The target is a sigma factor from Lysinibacillus parviboronicapiens, or possibly one domain of it. Its site is largely helical and centres on a short loop between two helices. The binder is an antibody Fv.

Target sequence: MELETIYITYMNDIYRYLYSLTKNHTLAEDLLQDAFTKAHITLLGQEIQDIKPWLFKVAYYTYIDSTRNLVVRVYTHRFIKWCIITTTH

Starting design: VH: QVQLQQSGPELVKPGVSVKISCKASGYTFTSYDMYWVKQRPGQGLEWIGWIIPALGDAKYNEKFKGKATLTADTSSSTASMQLSSLTSEDSAVYFCAREDDYTMAYWGQGTSVTVSS VL: DIVLTQSPASLAVSLGQRATISCRASESLLHRGNNYLNWYQQKPGQPPKLLIYRASTLESGIPARFSGSGSRTDFTLTINPVEADDVATYYCQQHYQAPFTFGSGTKLEIK

The predicted pose of the binder on its target:
């Protein structure tokens, strides 16, 4: 799947997720661009089977990196919950 | 039919805590964030913070950190707010409201909290 | 924090006339072509009721005599024609960034 297709398909879902975490449109936009830049770099070298859950993970890590790098382990469990709920509706 | 049913009025003494509940029905509780809003007579509306029921994460307006604690119980579809160390400044009507599409279209009926000596 | 300044604080309008309420934001509320400014109506003993969202979009079930306009920092709620049921307090509210803030309110009365 090409990056352009991935962006068009998922950007709104990822944006709303980042907005729900930040409650700030400017910050959510900045994180969205950052997350898709990181996703692009990874997709140059890897094939990702489940794109949507993986993109949410990239977005969450991008958010955590922007606030603090000490809470990486804790958010992994919460990220999984969020992905499950957003994909089941 | 989306409904947010809040617990009843509270008359309490200064220094104690109170817990206000907001029971959601008519929608998938974990799909939407819940906001809390304070209204004092003559002072308008203040947004307290929000909880993400799917994650159990709560975040607060800095003004309310240490005063309000937000929780969500997904098994009962109930969001709750605890107000601690009550003073007369905490006497108000408190609303829960569901966030949807960058708005608050669905509100609870409000819970009056009166702090009296 | 984004401050919302409403004017006037109170307004008396004859039935059938136009009411205009102003809201000014301390920072732009425009992002990606949308202005994140909402309008609410509140009657005594009731929660706020959403009227207008994203500055100009009418909420489902709200009469067309309510309209919103403006962009960036300057916004207007218009009620035309005013009816008796419109006696209430009106609030603007920004949903651009937390903490989400409200204007101080405008009380509408019938003259």
């Amino acid at each position: 799947m090409e990056l352009e297709t991935i962006y068009i398909t998922y950007m709104n879902d990822i944006y709303r997720y980042l907005y729900s975490l930040t409650k700030n449109h400017t910050l959510a936009e900045d994180l969205l661009q950052d997350a898709f830049t990181k996703a692009h770099i990874t997709l140059l070298g890897q094939e990702i089977q489940d794109i949507k859950p993986w993109l949410f993970k990239v977005a969450y890590y991008t958010y955590i990196d922007s606030t603090r790098n000490l809470v990486v382990r804790v958010y992994t469990h919460r990220f999984i919950k969020w992905c499950i709920i957003t994909t089941t509706h | 039919q989306v409904q947010l049913q809040q617990s009843g009025p509270e008359l309490v003494k200064p220094g104690v805590s109170v817990k206000i509940s907001c029971k959601a029905s008519g929608y998938t509780f974990t799909s939407y964030d819940m906001y809390w809003v304070k209204q004092r007579p003559g002072q308008g509306l203040e947004w307290i913070g929000w909880i993400i029921p799917a994650l159990g994460d709560a975040k607060y307006n800095e003004k309310f950190k240490g005063k309000a604690t937000l929780t969500a119980d997904t098994s009962s579809s109930t969001a709750s707010m605890q107000l601690s160390s009550l003073t007369s400044e905490d006497s108000a009507v408190y609303f829960c409201a569901r966030e949807d599409d960058y708005t608050m279209a669905y509100w609870g009926q409000g819970t009056s909290v009166t702090v009296s000596s | 924090d984004i401050v919302l300044t409403q004017s006037p604080a109170s307004l008396a309008v004859s039935l059938g006339q136009r009411a205009t309420i102003s809201c000014r934001a301390s920072e732009s509320l425009l992002h990606r072509g949308n202005n994140y400014l909402n309008w609410y109506q509140q009657k005594p003993g009731q929660p706020p009721k959403l009227l207008i969202y994203r500055a100009s979009t009418l909420e489902s079930g709200i009469p067309a005599r309510f309209s919103g306009s403006g962009s960036r920092t300057d916004f207007t709620l218009t009620i035309n024609p005013v009816e008796a049921d419109d006696v209430a307090t009106y609030y603007c509210q920004q949903h651009y960034q937390a903490p989400f803030t409200f204007g101080s309110g405008t009380k509408l009365e019938i003259k």

Binder residues carry H: for the heavy chain or L: for the light chain, and target residues have no prefix. Numbering is sequential along each chain, not by an antibody scheme. All structures and effects on binding here are computed predictions, not laboratory measurements. Each mutant is built on the best design so far, the incumbent, and compared with it.

## Mutant 1: H:A54K and L:F100P

Together, H:A54K and L:F100P are predicted to destabilize the complex. H:A54 in CDR-H2 has no steady target contact, while L:F100 in CDR-L3 lies against K23. The mutant cannot be placed reliably. Losing the ring beside K23 may matter, but the two effects are not separable.

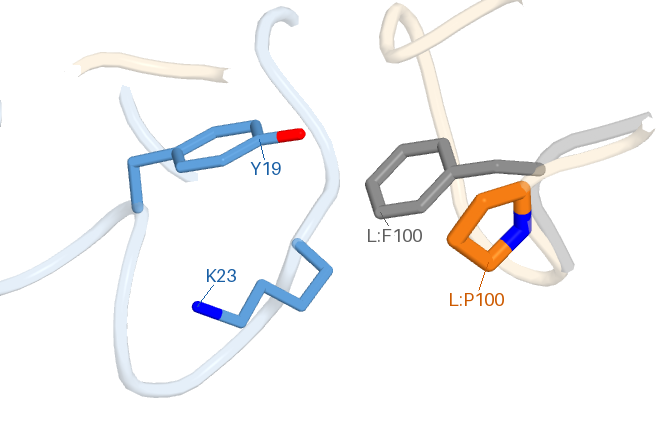
L:F100P near Y19 and K23, with the old side chain gray, the new one orange and target residues blue. Throughout, dashed lines are the polar contacts of just the one model drawn; the description keeps to bonds found in a majority of the models.

## Mutant 2: L:Q97K

L:Q97K gives a poorer predicted binder. The CDR-L3 glutamine rests on N24 and hydrogen-bonds to it, whereas the lysine's placement is uncertain. A neutral amide, able both to donate and to accept hydrogen bonds, may suit N24 better than a charged amine.

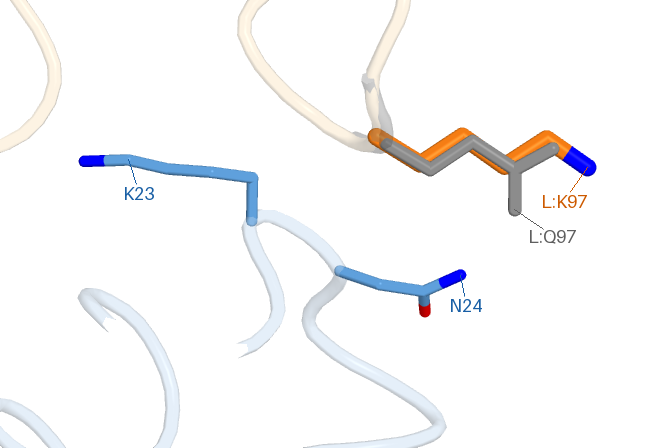
L:Q97K beside target K23 and N24.

## Mutant 3: L:A98P

L:A98P is predicted to destabilize the complex. The backbone of this CDR-L3 alanine hydrogen-bonds to the backbone of K23. Proline lacks an amide hydrogen and restricts the loop, so it could disrupt that pairing, although no dependable structure emerges to show this.

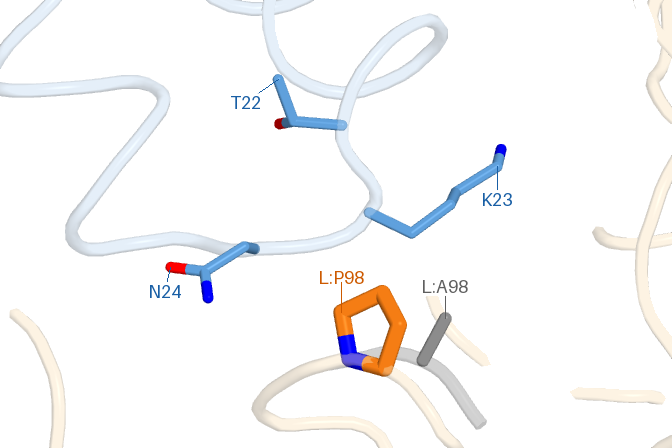
L:A98P with target T22, K23 and N24.

## Mutant 4: H:D33F

With H:D33F, the design is a much poorer predicted binder. The CDR-H1 aspartate forms a salt bridge with K23, which phenylalanine cannot do. The mutant's binding mode is unresolved, but replacing the lysine's countercharge with a bulky nonpolar ring is a likely cause.

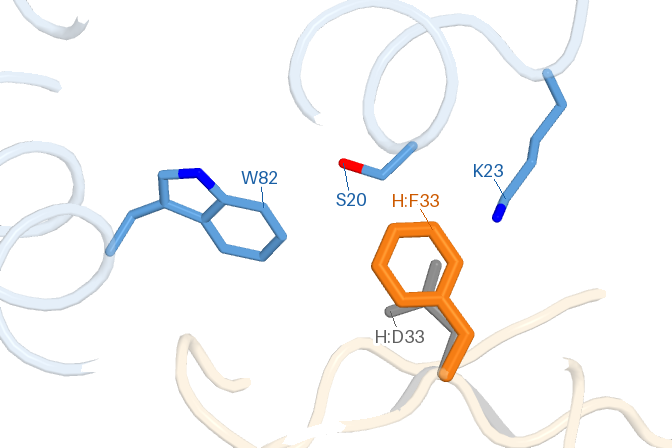
H:D33F near S20, K23 and W82, with the mutant laid onto the incumbent's pose.

## Mutant 5: L:F100V

L:F100V is predicted to destabilize the complex greatly. Phenylalanine packs against K23, and the valine mutant has no trustworthy placement. A short side chain that branches close to the backbone may fail to reach the lysine's hydrocarbon stem.

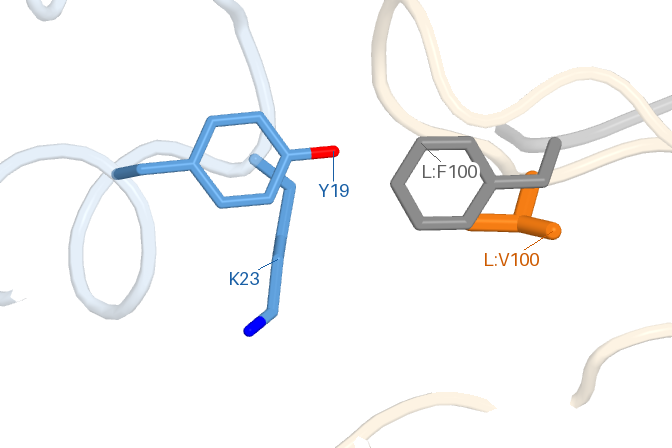
L:F100V beside target Y19 and K23.

## Mutant 6: L:H31D and L:Y96P

Combining L:H31D with L:Y96P yields a far poorer predicted binder. L:H31 in CDR-L1 touches H25 and E29. L:Y96 in CDR-L3 packs against H25, pairs with its backbone and hydrogen-bonds to T26. The new contacts are uncertain: aspartate might repel E29, proline might distort the backbone pairing, or both.

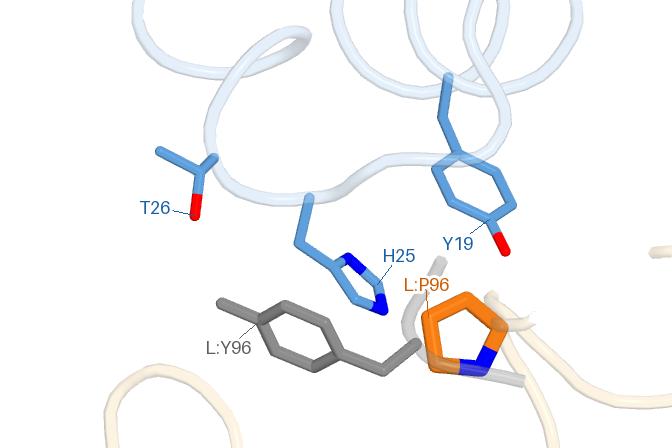
L:Y96P with target Y19, H25 and T26.

## Mutant 7: H:Y102W

H:Y102W is predicted to destabilize the complex strongly, so the starting design remains the incumbent. The CDR-H3 tyrosine sits against Y19 and H25, while tryptophan gives no convincing arrangement. Its larger ring may not fit, or the tyrosine hydroxyl may be missed.

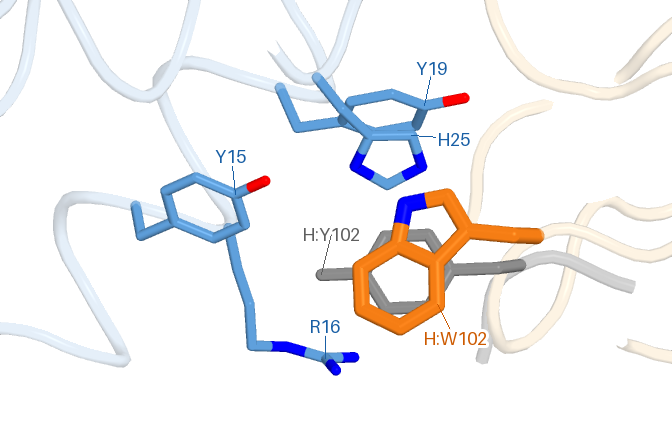
H:Y102W among target Y15, R16, Y19 and H25.

## Mutant 8: L:T57N and L:H95D

The pair L:T57N and L:H95D is predicted to stabilize the complex, and both substitutions are carried forward. Position L:57 in CDR-L2 has no steady target contact before or after. In CDR-L3, L:D95 keeps the backbone hydrogen bond to Y19 but gives up histidine's packing and its other hydrogen bond to that residue.

Elsewhere, H:D33 gains a hydrogen bond to S20, H:W50 meets T22 and H:I52 meets L21. The smaller residue at L:95 may let the heavy chain settle closer, but neither substitution is tested alone.

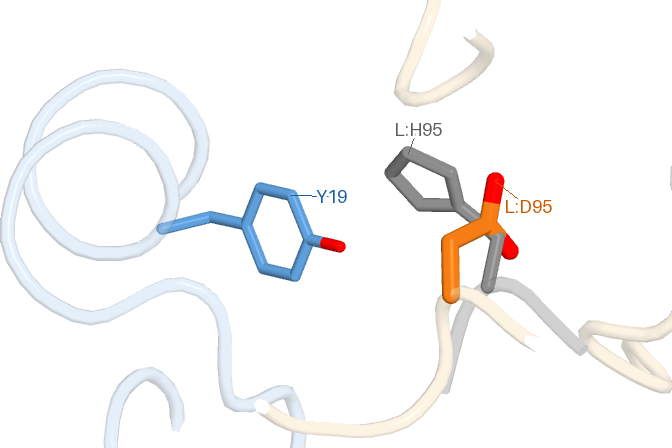
L:H95D beside target Y19.

## Mutant 9: L:R32N

L:R32N leaves predicted binding essentially unchanged and is not kept. The CDR-L1 arginine packs against E29 and forms a salt bridge with it, whereas asparagine only grazes it. This charge pair appears to contribute little.

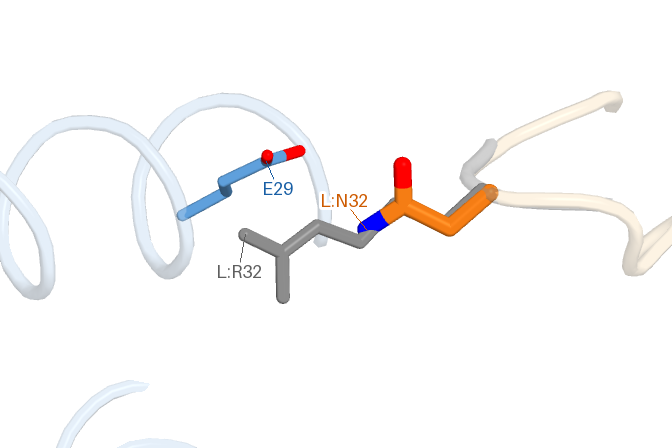
L:R32N near E29, with the incumbent laid onto the mutant's pose.

## Mutant 10: H:Y102Q

The H:Y102Q mutant is a poorer predicted binder. In the incumbent, the tyrosine nestles among Y15, R16, Y19 and H25, but glutamine cannot be positioned with confidence. Since tryptophan also fares badly, this surface seems to prefer a ring of tyrosine's size and shape.

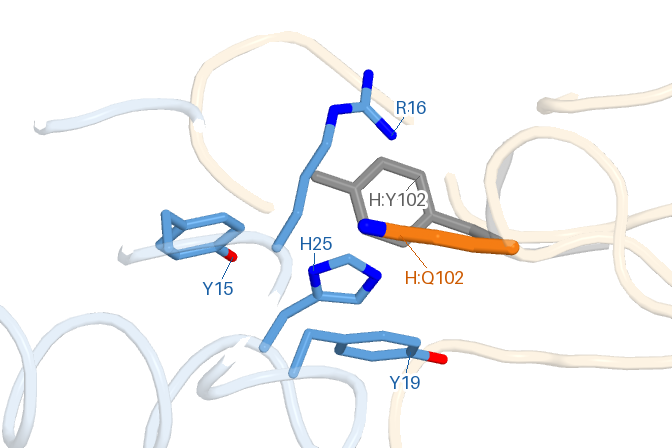
H:Y102Q among Y15, R16, Y19 and H25, with the mutant laid onto the incumbent's pose.

## Mutant 11: L:R32T

L:R32T is about neutral for predicted stability, and the incumbent stands. Threonine has no persistent target contact, so both the packing and the salt bridge with E29 disappear. As with asparagine, the loss is tolerated, perhaps because water can solvate E29 instead.

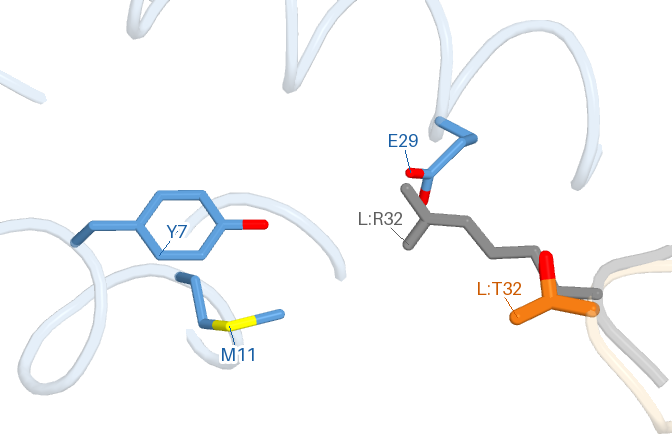
L:R32T with target Y7, M11 and E29.

## Mutant 12: H:W50L and L:Y36F

H:W50L with L:Y36F is predicted to destabilize the complex severely. H:W50 in CDR-H2 hydrogen-bonds to the S20 backbone and covers T22 and K23, while L:Y36 in CDR-L1 contacts H25. The mutant has no reliable docked geometry. Leucine lacks the indole's hydrogen-bond donor and broad face, a plausible cause, though the lost tyrosine hydroxyl may contribute.

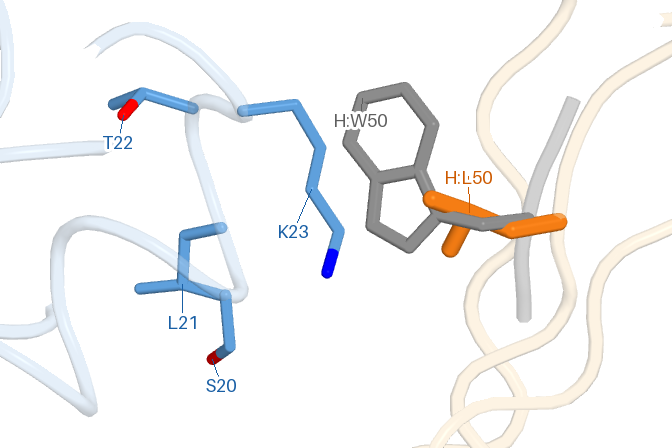
H:W50L beside target S20, L21, T22 and K23.

## Mutant 13: L:Y36W

L:Y36W produces a better predicted binder, which becomes the incumbent. Both rings lie against H25, so the contacts alone do not explain the gain. The broader indole may cover the histidine more fully.

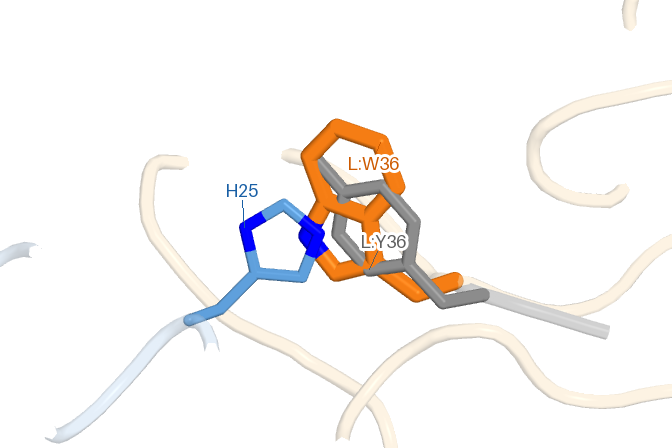
L:Y36W beside target H25.

## Mutant 14: L:Y96M

L:Y96M is predicted to stabilize the complex and is retained. The backbone pairing with H25 persists. The hydrogen bond to T26 goes, while methionine packs against H25, a contact the tyrosine no longer makes at this stage. A flexible nonpolar chain may fit this histidine well enough to outweigh the lost bond.

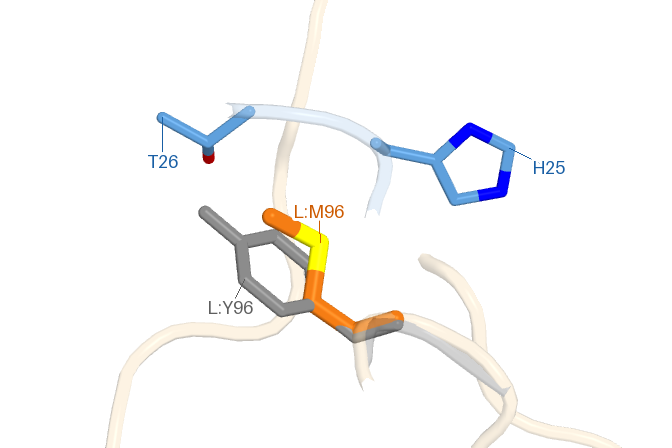
L:Y96M near H25 and T26, with the earlier binder laid onto the mutant's pose.

## Mutant 15: L:F100L

L:F100L makes little difference to predicted binding, so phenylalanine stays. Packing against K23 gives way to glancing contact with Y19 and K23. An aromatic ring thus seems unnecessary. Leucine's extra reach or different branching may distinguish it from valine, though such light contacts do not settle the matter.

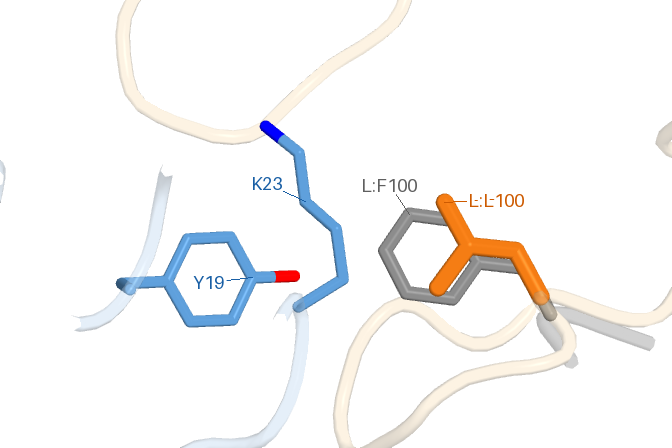
L:F100L with target Y19 and K23.

## Mutant 16: H:I52Y and L:M96H

The mutant carrying H:I52Y and L:M96H is a far poorer predicted binder and is set aside. In CDR-H2, position H:52 trades contact with L21 for R78. L:H96 keeps the backbone bond to H25 but loses the packing. The hydrogen bonds from H:D33 and H:W50 to S20 also vanish, as does the contact of H:W50 with T22. The bulkier tyrosine may displace the heavy chain, but either substitution could be responsible.

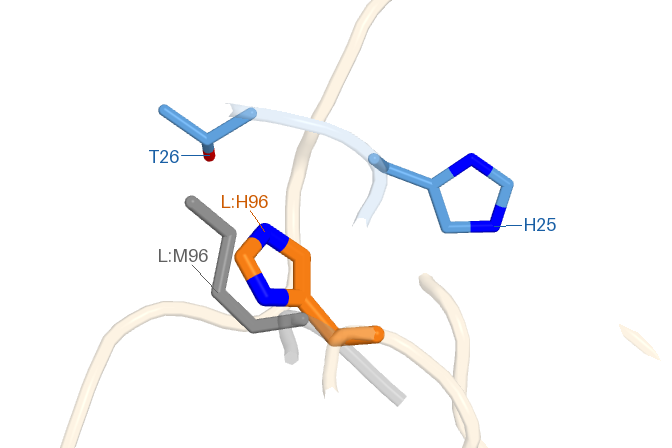
L:M96H beside target H25 and T26.

## The resulting design

The best design is mutant 14, which carries L:Y36W, L:T57N, L:H95D and L:Y96M. It is a far better predicted binder than the start, and its interface is modelled with moderate confidence.

Final design: VH: QVQLQQSGPELVKPGVSVKISCKASGYTFTSYDMYWVKQRPGQGLEWIGWIIPALGDAKYNEKFKGKATLTADTSSSTASMQLSSLTSEDSAVYFCAREDDYTMAYWGQGTSVTVSS VL: DIVLTQSPASLAVSLGQRATISCRASESLLHRGNNWLNWYQQKPGQPPKLLIYRASNLESGIPARFSGSGSRTDFTLTINPVEADDVATYYCQQDMQAPFTFGSGTKLEIK

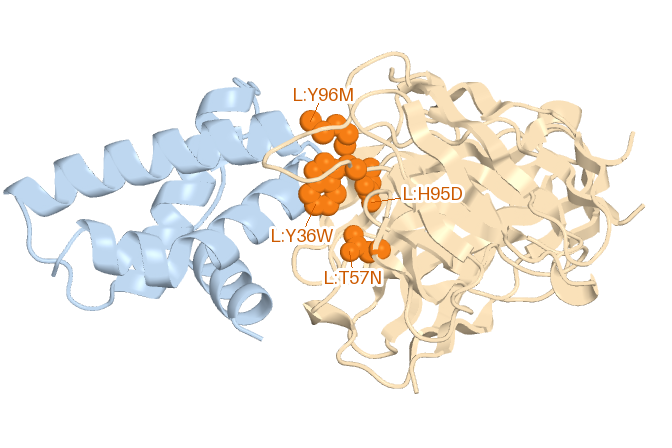
The whole final complex, with the target pale blue, the binder pale orange and side chains that differ from the start as orange spheres.

The predictions favor a binder that surrounds K23 with an acid at H:33, aromatic rings at H:35 and H:50, and phenylalanine or leucine at L:100. Around H25, they favor tyrosine at H:102, tryptophan at L:36 and methionine at L:96. Between these residues, CDR-L3 pairs its backbone with the target's through L:96 and L:98, and glutamine at L:97 meets N24.

In the final model, H:E99 and H:D101 also form salt bridges with R16, H:I52 contacts L21, and L:H31 hydrogen-bonds to E29, though no mutant isolates these roles. L:D95 and L:N57 are supported only as a pair, while L:32 tolerates smaller neutral polar residues.

The predictions disfavor a nonpolar ring in place of the acid at H:33, valine at L:100, lysine at L:97, and tryptophan or glutamine at H:102. They also argue against proline in the contacting stretch of CDR-L3, most directly at L:98, and against the combinations of H:W50L with L:Y36F and H:I52Y with L:M96H.